# Designing a minibinder against the RelE toxin

The target is the addiction module toxin RelE from Weissella confusa.

Target sequence: MEEQLTFPDGLKPVLPNVFLSRVTRFIADNDLKDISEDIYDELEAAVDFLAETNTLPPEYKLHLLVKQPWLGYLEFHLFDDILIIAKYNNRQNTFKFLWIKTHEELHDGNIE

Starting binder: MSLLDELAAAYEEYVRERFERWLAYRARRPGRPLGDDGPLPPLRESDLDPNSPGYRKRWEWFVDRLNENKERRLRRFFRRRLEERLRRRAA

Here is the predicted structure of the unmutated complex.
């Protein structure tokens, strides 16, 4: 059992505008408009969990990615086939959201 | 009915509505795989019938995922609904 990644107290989740634009594009590209509110609701829940507990509940399966081009990034399962790619900065204690992708998109190595 | 009863009923309705949206979404993409923890078979049209075993199995899987952290999810839901009520009064 891979242990749950946890971070120091005061973890700051960061959702840059570029990430939010990627969410909008991901919803459009994958024809997910009918569940878009659920996607945003779950993103908000994940942000709240990170800020309140300095980690994510186990069902998100937060873990390090170990294969290029994703080496050194974090990944967790938002729900269903929807994944979040993130990066932790230990100097700032920030959890920065970067990409939202399906499993297929992650395996294709698309960094956009 | 108390405020807590109203919020609990609203949460139950929200969970059902979220499941129905997810089910409709999956019906449009029957071959799309679930994540690692969702080994459900491809969706069949009969699974859309609430009285079918397939619907019930998918409902149970969906609810089990949410129940992993039900207390926190419920507190978050209540907080947001109370905040919405306060914003409406301020507007």
């Amino acid at each position: 059992m891979e242990e749950q990644l946890t971070f120091p107290d005061g973890l700051k989740p960061v959702l840059p505008n570029v990430f939010l634009s990627r969410v909008t594009r991901f919803i459009a590209d994958n024809d997910l408009k009918d569940i878009s509110e659920d996607i945003y609701d779950e993103l908000e829940a994940a942000v709240d969990f990170l800020a309140e507990t300095n980690t994510l509940p186990p069902e998100y399966k937060l873990h390090l990615l170990v294969k290029q081009p994703w080496l050194g990034y974090l990944e967790f399962h938002l729900f269903d086939d929807i994944l979040i790619i993130a990066k932790y900065n230990n100097r700032q204690n920030t959890f920065k959201f970067l990409w939202i992708k399906t499993h297929e998109e992650l395996h294709d190595g698309n960094i956009e | 009915m108390s405020l807590l009863d109203e919020l609990a009923a609203a949460y139950e309705e929200y969970v059902r509505e979220r499941f129905e949206r997810w089910l409709a979404y999956r019906a449009r993409r029957p071959g799309r795989p679930l994540g690692d923890d969702g080994p459900l078979p491809p969706l069949r049209e009969s699974d859309l019938d609430p009285n079918s075993p397939g619907y019930r199995k998918r409902w149970e899987w969906f609810v089990d995922r949410l129940n992993e952290n039900k207390e926190r999810r419920l507190r978050r839901f209540f907080r947001r609904r109370l905040e919405e009520r306060l914003r409406r009064r301020a507007a």

All structures and outcomes here are computed rather than measured, so they may be mistaken.

## Trial 1: R29Q and R73V

Q: Binder loop residue Arg29 hydrogen-bonds to the backbone of target Asn30. Arg73, in the binder's second helix, forms salt bridges with target Glu42 and Glu59 and rests against Phe49. What do R29Q and R73V do?

A: The variant scores far below the starting design, which remains the parent. No reliable bound structure emerges. Losing two positive charges against an acidic surface is a plausible cause, but neither mutation can be singled out.

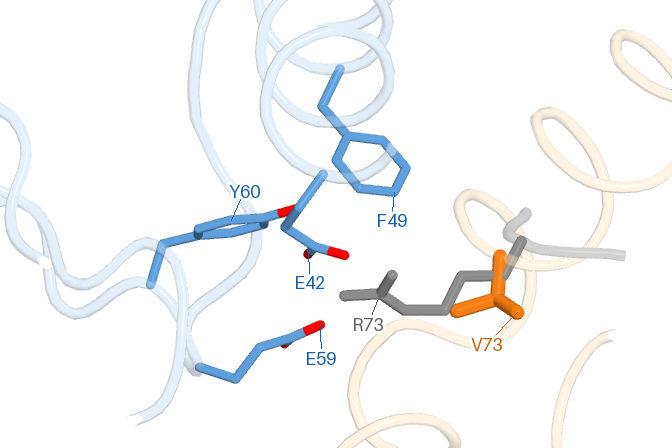
R73V overlaid on the parent's pose near target Glu42, Phe49 and Glu59, with the old side chain gray, the new one orange and target residues blue. Here and below, any dashes link polar atoms that lie close in one sampled model; the text goes by what most predictions agree on, which may be fewer bonds.

## Trial 2: R32K

Q: Binder loop residue Arg32 forms a salt bridge with target Asp81. How does R32K fare?

A: It scores level with the parent and is not kept. Lysine pairs with target Glu104 instead, suggesting that either positive side chain can find an acidic partner here.

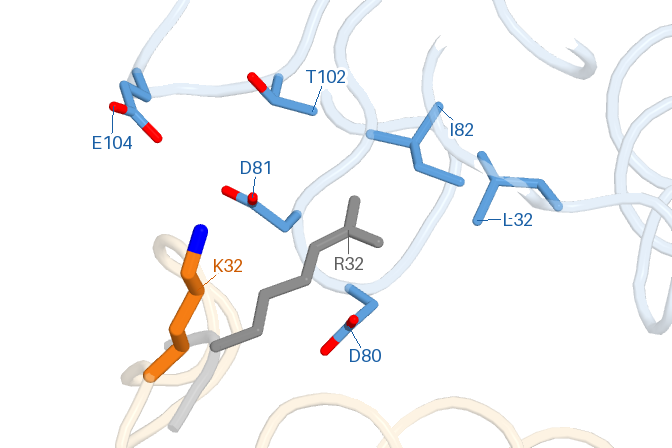
R32K with target Asp80, Asp81 and Glu104.

## Trial 3: R21N

Q: Arg21, in the binder's first helix, makes a salt bridge to target Asp38. What follows from R21N?

A: The variant scores below the parent and is dropped. Asparagine still hydrogen-bonds to Asp38, but a neutral bond probably cannot replace the charge pair. Elsewhere, binder Tyr25 gains contact with target Asp80, and binder Glu68 stops packing against target Glu59.

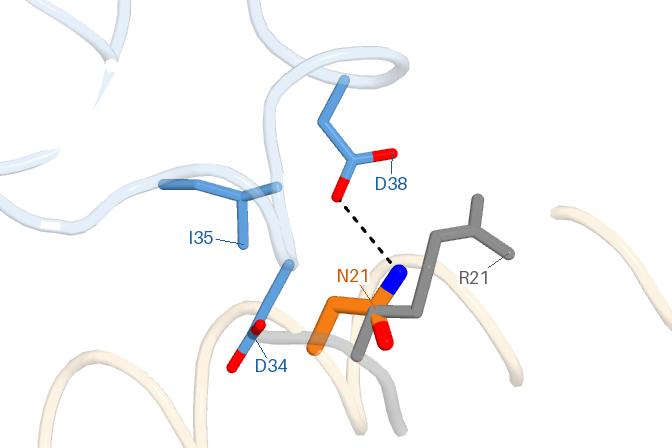
R21N with target Asp34, Ile35 and Asp38.

## Trial 4: R21M

Q: The parent still pairs its Arg21 with target Asp38. What does R21M do?

A: This one scores far below the parent, with no dependable placement on the target, and is discarded. Methionine is long but offers neither a charge nor a good hydrogen bond. Taken with asparagine, it suggests that Asp38 favors a polar partner, ideally a positive one.

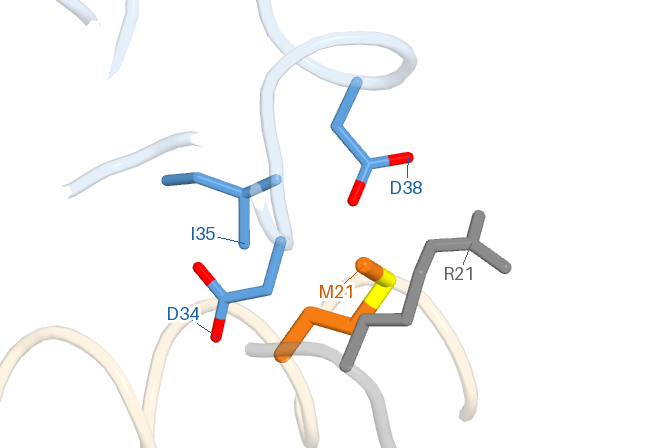
R21M with target Asp34, Ile35 and Asp38.

## Trial 5: R76Q

Q: Arg76, in the binder's second helix, forms salt bridges with target Glu44 and Asp48, packs against Glu44 and Ala45, and hydrogen-bonds to the Asp41 backbone. How does R76Q compare?

A: The two designs score about alike, so the parent stays. Glutamine keeps the Ala45 contact and hydrogen-bonds to Asp48, while binder Tyr25 gains contact with target Asp80. The lost charge may matter little because binder Arg79 and Arg80 also serve these acids.

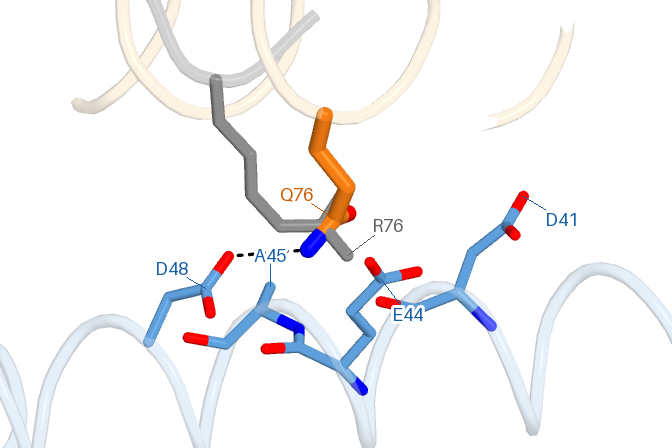
R76Q with target Asp41, Glu44, Ala45 and Asp48.

## Trial 6: Y25L and R80Q

Q: Tyr25, in the binder's first helix, lies against target Leu32 and Ile35. Arg80, in the second, pairs with target Asp41 and Glu44. What comes of Y25L with R80Q?

A: Together they score far below the parent and are rejected. The complex cannot be modelled with confidence. Leucine may fit the hydrophobic patch less well than a ring, and glutamine cannot form salt bridges, so either could be responsible.

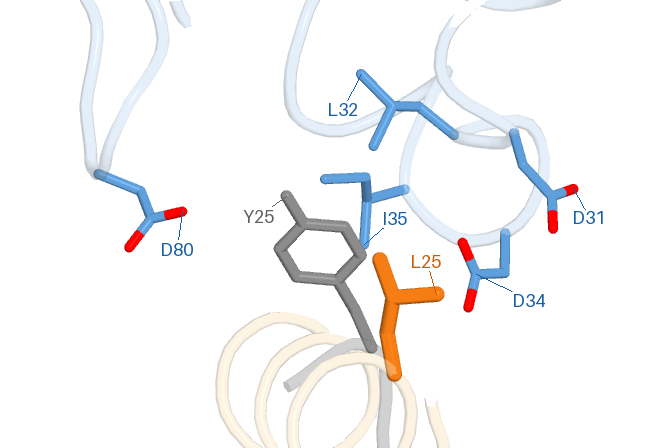
Y25L overlaid on the parent's pose near target Leu32 and Ile35.

## Trial 7: G35P and R72F

Q: Binder loop residue Gly35 only grazes target Asp80, Asp81 and His103. Arg72, in the second helix, rests on target Phe49. What do G35P and R72F do?

A: The variant scores above the parent and replaces it. Pro35 meets target His103, and Phe72 packs against target Asp48, Phe49 and Glu52. Binder Tyr25 adds packing and a hydrogen bond with target Asp80, and binder Asp36 pairs with target Lys61. A ring plausibly suits Phe49, and proline may steady the loop, but the credit cannot be divided.

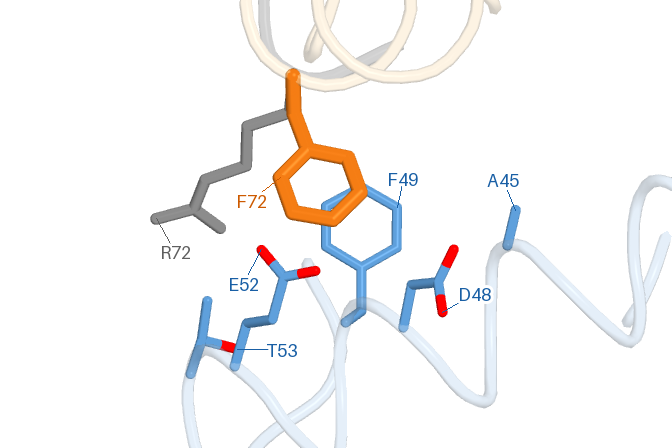
R72F with target Asp48, Phe49 and Glu52.

## Trial 8: Y25K

Q: Binder Tyr25 now packs against target Leu32, Ile35 and Asp80, and hydrogen-bonds to Asp80. What is the effect of Y25K?

A: Lysine scores far below tyrosine, and the parent stands. No trustworthy bound arrangement is found. Despite the nearby acids, this position probably needs a broad side chain to cover Leu32 and Ile35.

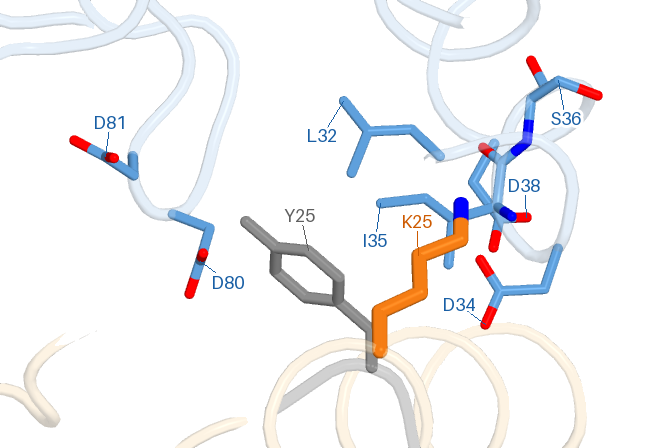
Y25K overlaid on the parent's pose near target Leu32, Ile35 and Asp80.

## Trial 9: L43A and E68R

Q: Binder loop residue Leu43 has no lasting target contact. Glu68, in the second helix, sits close to the like-charged target Glu59. How do L43A and E68R fare?

A: The pair scores above the parent, and both are carried forward. Ala43 also makes no lasting contact, Arg68 packs against Glu59, and binder Tyr25 loses its contacts with target Asp80. Relief of charge repulsion is the likeliest explanation, although no salt bridge appears and L43A may contribute.

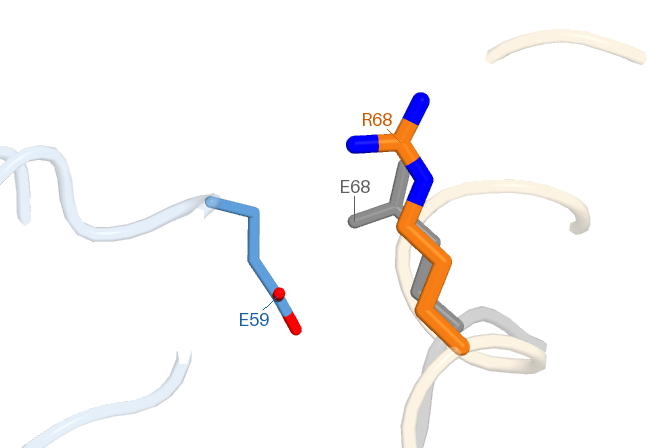
E68R with target Glu59.

## Trial 10: G38L

Q: Binder loop residue Gly38 makes no consistent contact with the target. What does G38L do?

A: It scores above the parent and takes its place. Leu38 has no consistent contact either. Binder Pro35 gains packing against target Asp80, while binder Arg73 loses a hydrogen bond to target Tyr60. These contacts do not clearly explain the gain; leucine may restrict the loop's shape.

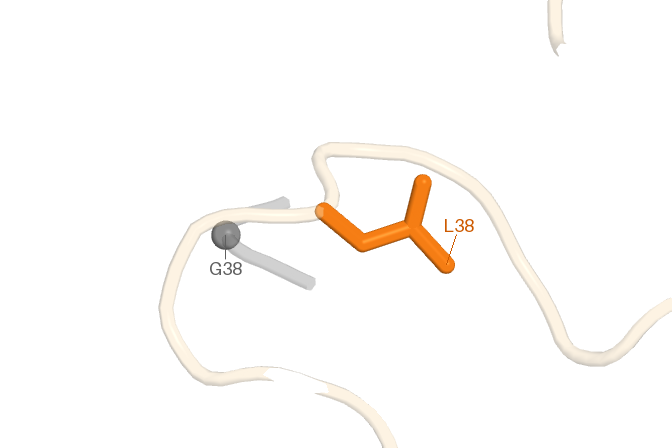
G38L, with no target residue close enough to be drawn.

## Trial 11: W59F and R65Q

Q: In the binder's second helix, Trp59 has no stable target contact and Arg65 now only brushes target Glu59. What follows from W59F with R65Q?

A: The variant scores much like the parent and is not adopted. Both new residues remain as uninvolved as the old, which probably explains the tolerance. A new salt bridge between binder Asp37 and target Lys61 brings no evident benefit.

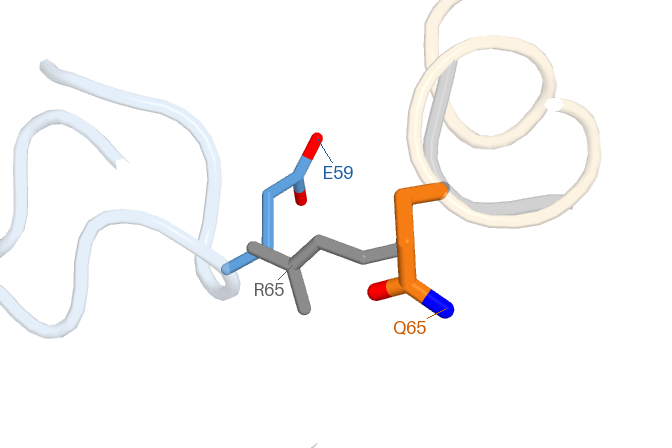
R65Q with target Glu59.

## Trial 12: F72Y

Q: Binder Phe72 lies against target Asp48, Phe49 and Glu52. How does F72Y compare?

A: Tyrosine scores below phenylalanine, so Phe72 stays. Tyr72 hydrogen-bonds to Glu52 and the Asp48 backbone and still packs against Phe49 and Glu52. However, its packing against Asp48 disappears, as does the hydrogen bond from binder Arg32 to target Asn30. The hydroxyl may shift the ring, or its bonds may not repay the cost of shedding water.

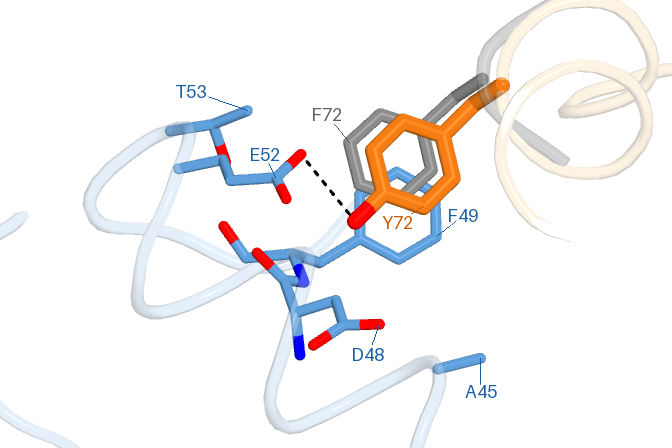
F72Y with target Asp48, Phe49 and Glu52.

## Trial 13: R18V and P35I

Q: Arg18, in the binder's first helix, packs against target Asp38 and pairs with Glu42. Binder Pro35 rests on target Asp80. What do R18V and P35I do?

A: This combination scores below the parent and is set aside. Val18 keeps only the Asp38 contact, while Ile35 touches target Asp80, Asp81 and His103. Binder Arg65 packs against target Glu59 and binder Arg73 bonds to target Tyr60, but binder Arg32 releases target Asn30. The lost Glu42 salt bridge is a likely cost, though the loop mutation could also matter.

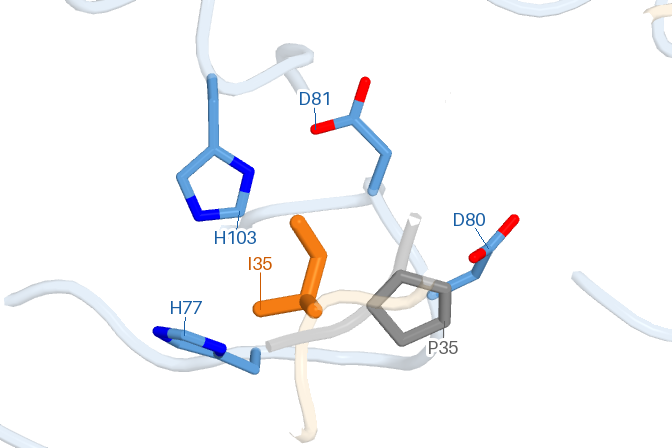
P35I with target Asp80, Asp81 and His103.

## Trial 14: R29N and P35G

Q: Binder Arg29 now pairs with target Asp31 and Asp34, also packing against Asp31 and hydrogen-bonding to its backbone. Binder Pro35 touches target Asp80. What comes of R29N with P35G?

A: The variant scores on a par with the parent, which is retained. Asn29 has no lasting contact, but the Gly35 backbone hydrogen-bonds to Asp80. Binder Trp22 meets target Phe79, and binder Arg73 bonds to target Tyr60. These gains may offset the losses, so neither Arg29 nor Pro35 appears indispensable.

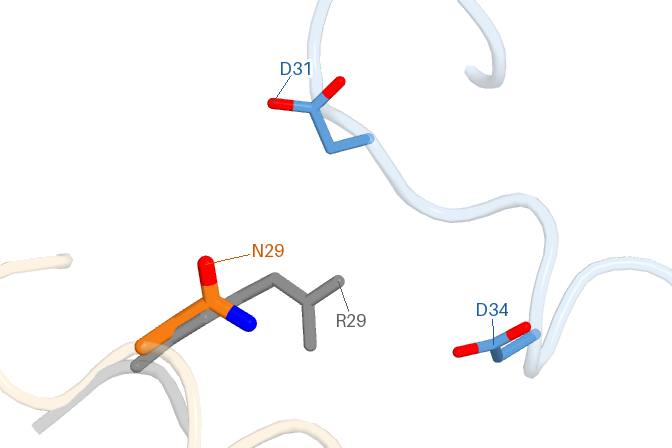
R29N with target Asp31 and Asp34.

## Trial 15: L34R

Q: Binder loop residue Leu34 has no regular partner on the target. What does L34R do?

A: It scores neither clearly above nor below the parent and is left out. Arg34 finds no regular partner either, suggesting that extra positive charge achieves little without a well-placed acid.

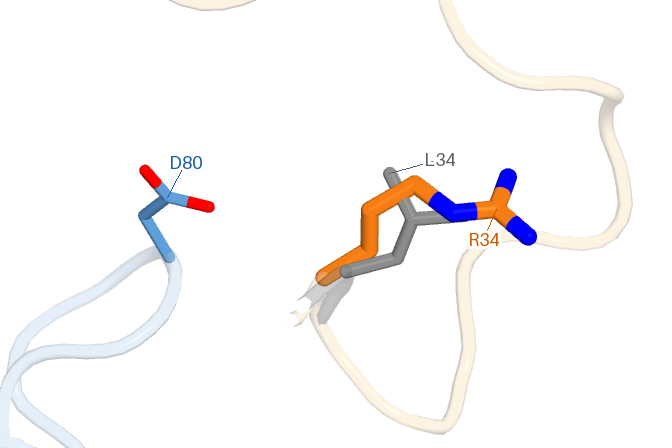
L34R with target Asp80.

## Trial 16: Y25K

Q: In the present parent, binder Tyr25 packs against target Leu32 and Ile35 without engaging Asp80. How does Y25K fare here?

A: Once again it scores far below the parent, yields no convincing complex and is rejected. The repeat suggests that tyrosine's value lies in covering Leu32 and Ile35 rather than in bonding to Asp80.

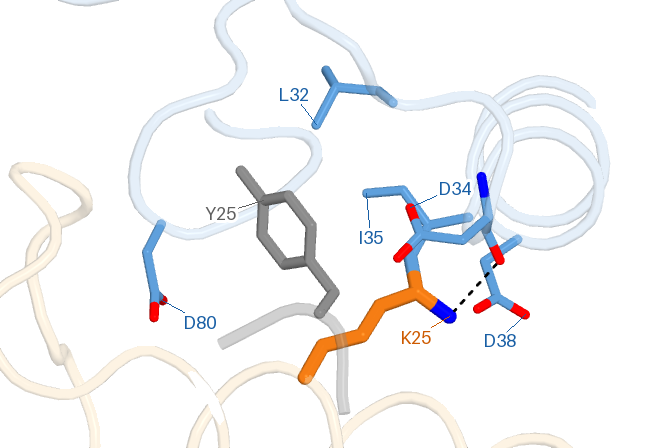
Y25K overlaid on the parent's pose near target Leu32, Ile35 and Asp80.

## The final design

The best design comes from trial 10 and carries G35P, G38L, L43A, E68R and R72F. It scores far above the start, and its interface is predicted with confidence.

Final binder: MSLLDELAAAYEEYVRERFERWLAYRARRPGRPLPDDLPLPPARESDLDPNSPGYRKRWEWFVDRLNRNKEFRLRRFFRRRLEERLRRRAA

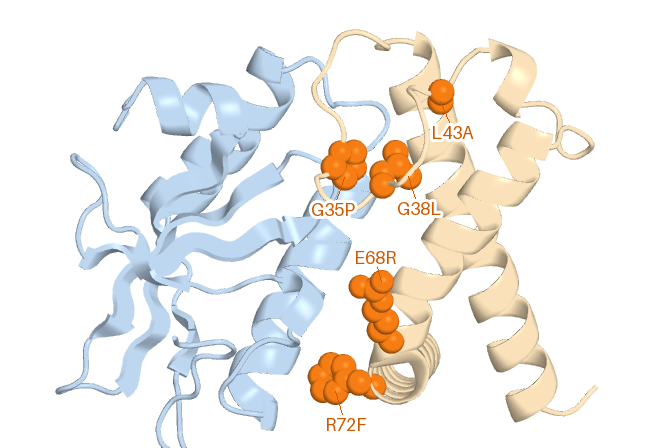
The final complex, with the target pale blue, the binder pale orange and side chains that differ from the start shown as orange spheres.

## What this target wants

The predictions favor positive side chains aimed at particular target acids, together with aromatic rings on two hydrophobic patches. On the binder's first helix, the clearest needs are Arg21 against target Asp38 and Tyr25 over target Leu32 and Ile35. Binder Arg18 and Arg26 add salt bridges to target Glu42 and Asp80.

On the second helix, the predictions favor phenylalanine over tyrosine at 72, against target Phe49, and appear to prefer arginine to glutamate at 68, beside target Glu59. Binder Arg73, Arg76, Arg79 and Arg80 pair with target Glu42, Glu44, Asp48 and Glu52. Position 76 tolerates glutamine, while the evidence for keeping Arg18, Arg73 and Arg80 comes only from paired mutations.

The binder's loop is more forgiving, although leucine is favored over glycine at 38. The predictions argue against a neutral residue at 21, lysine at 25, a hydroxyl on the ring at 72 and, less certainly, an acid facing target Glu59. Extra contacts alone do not ensure better predicted binding.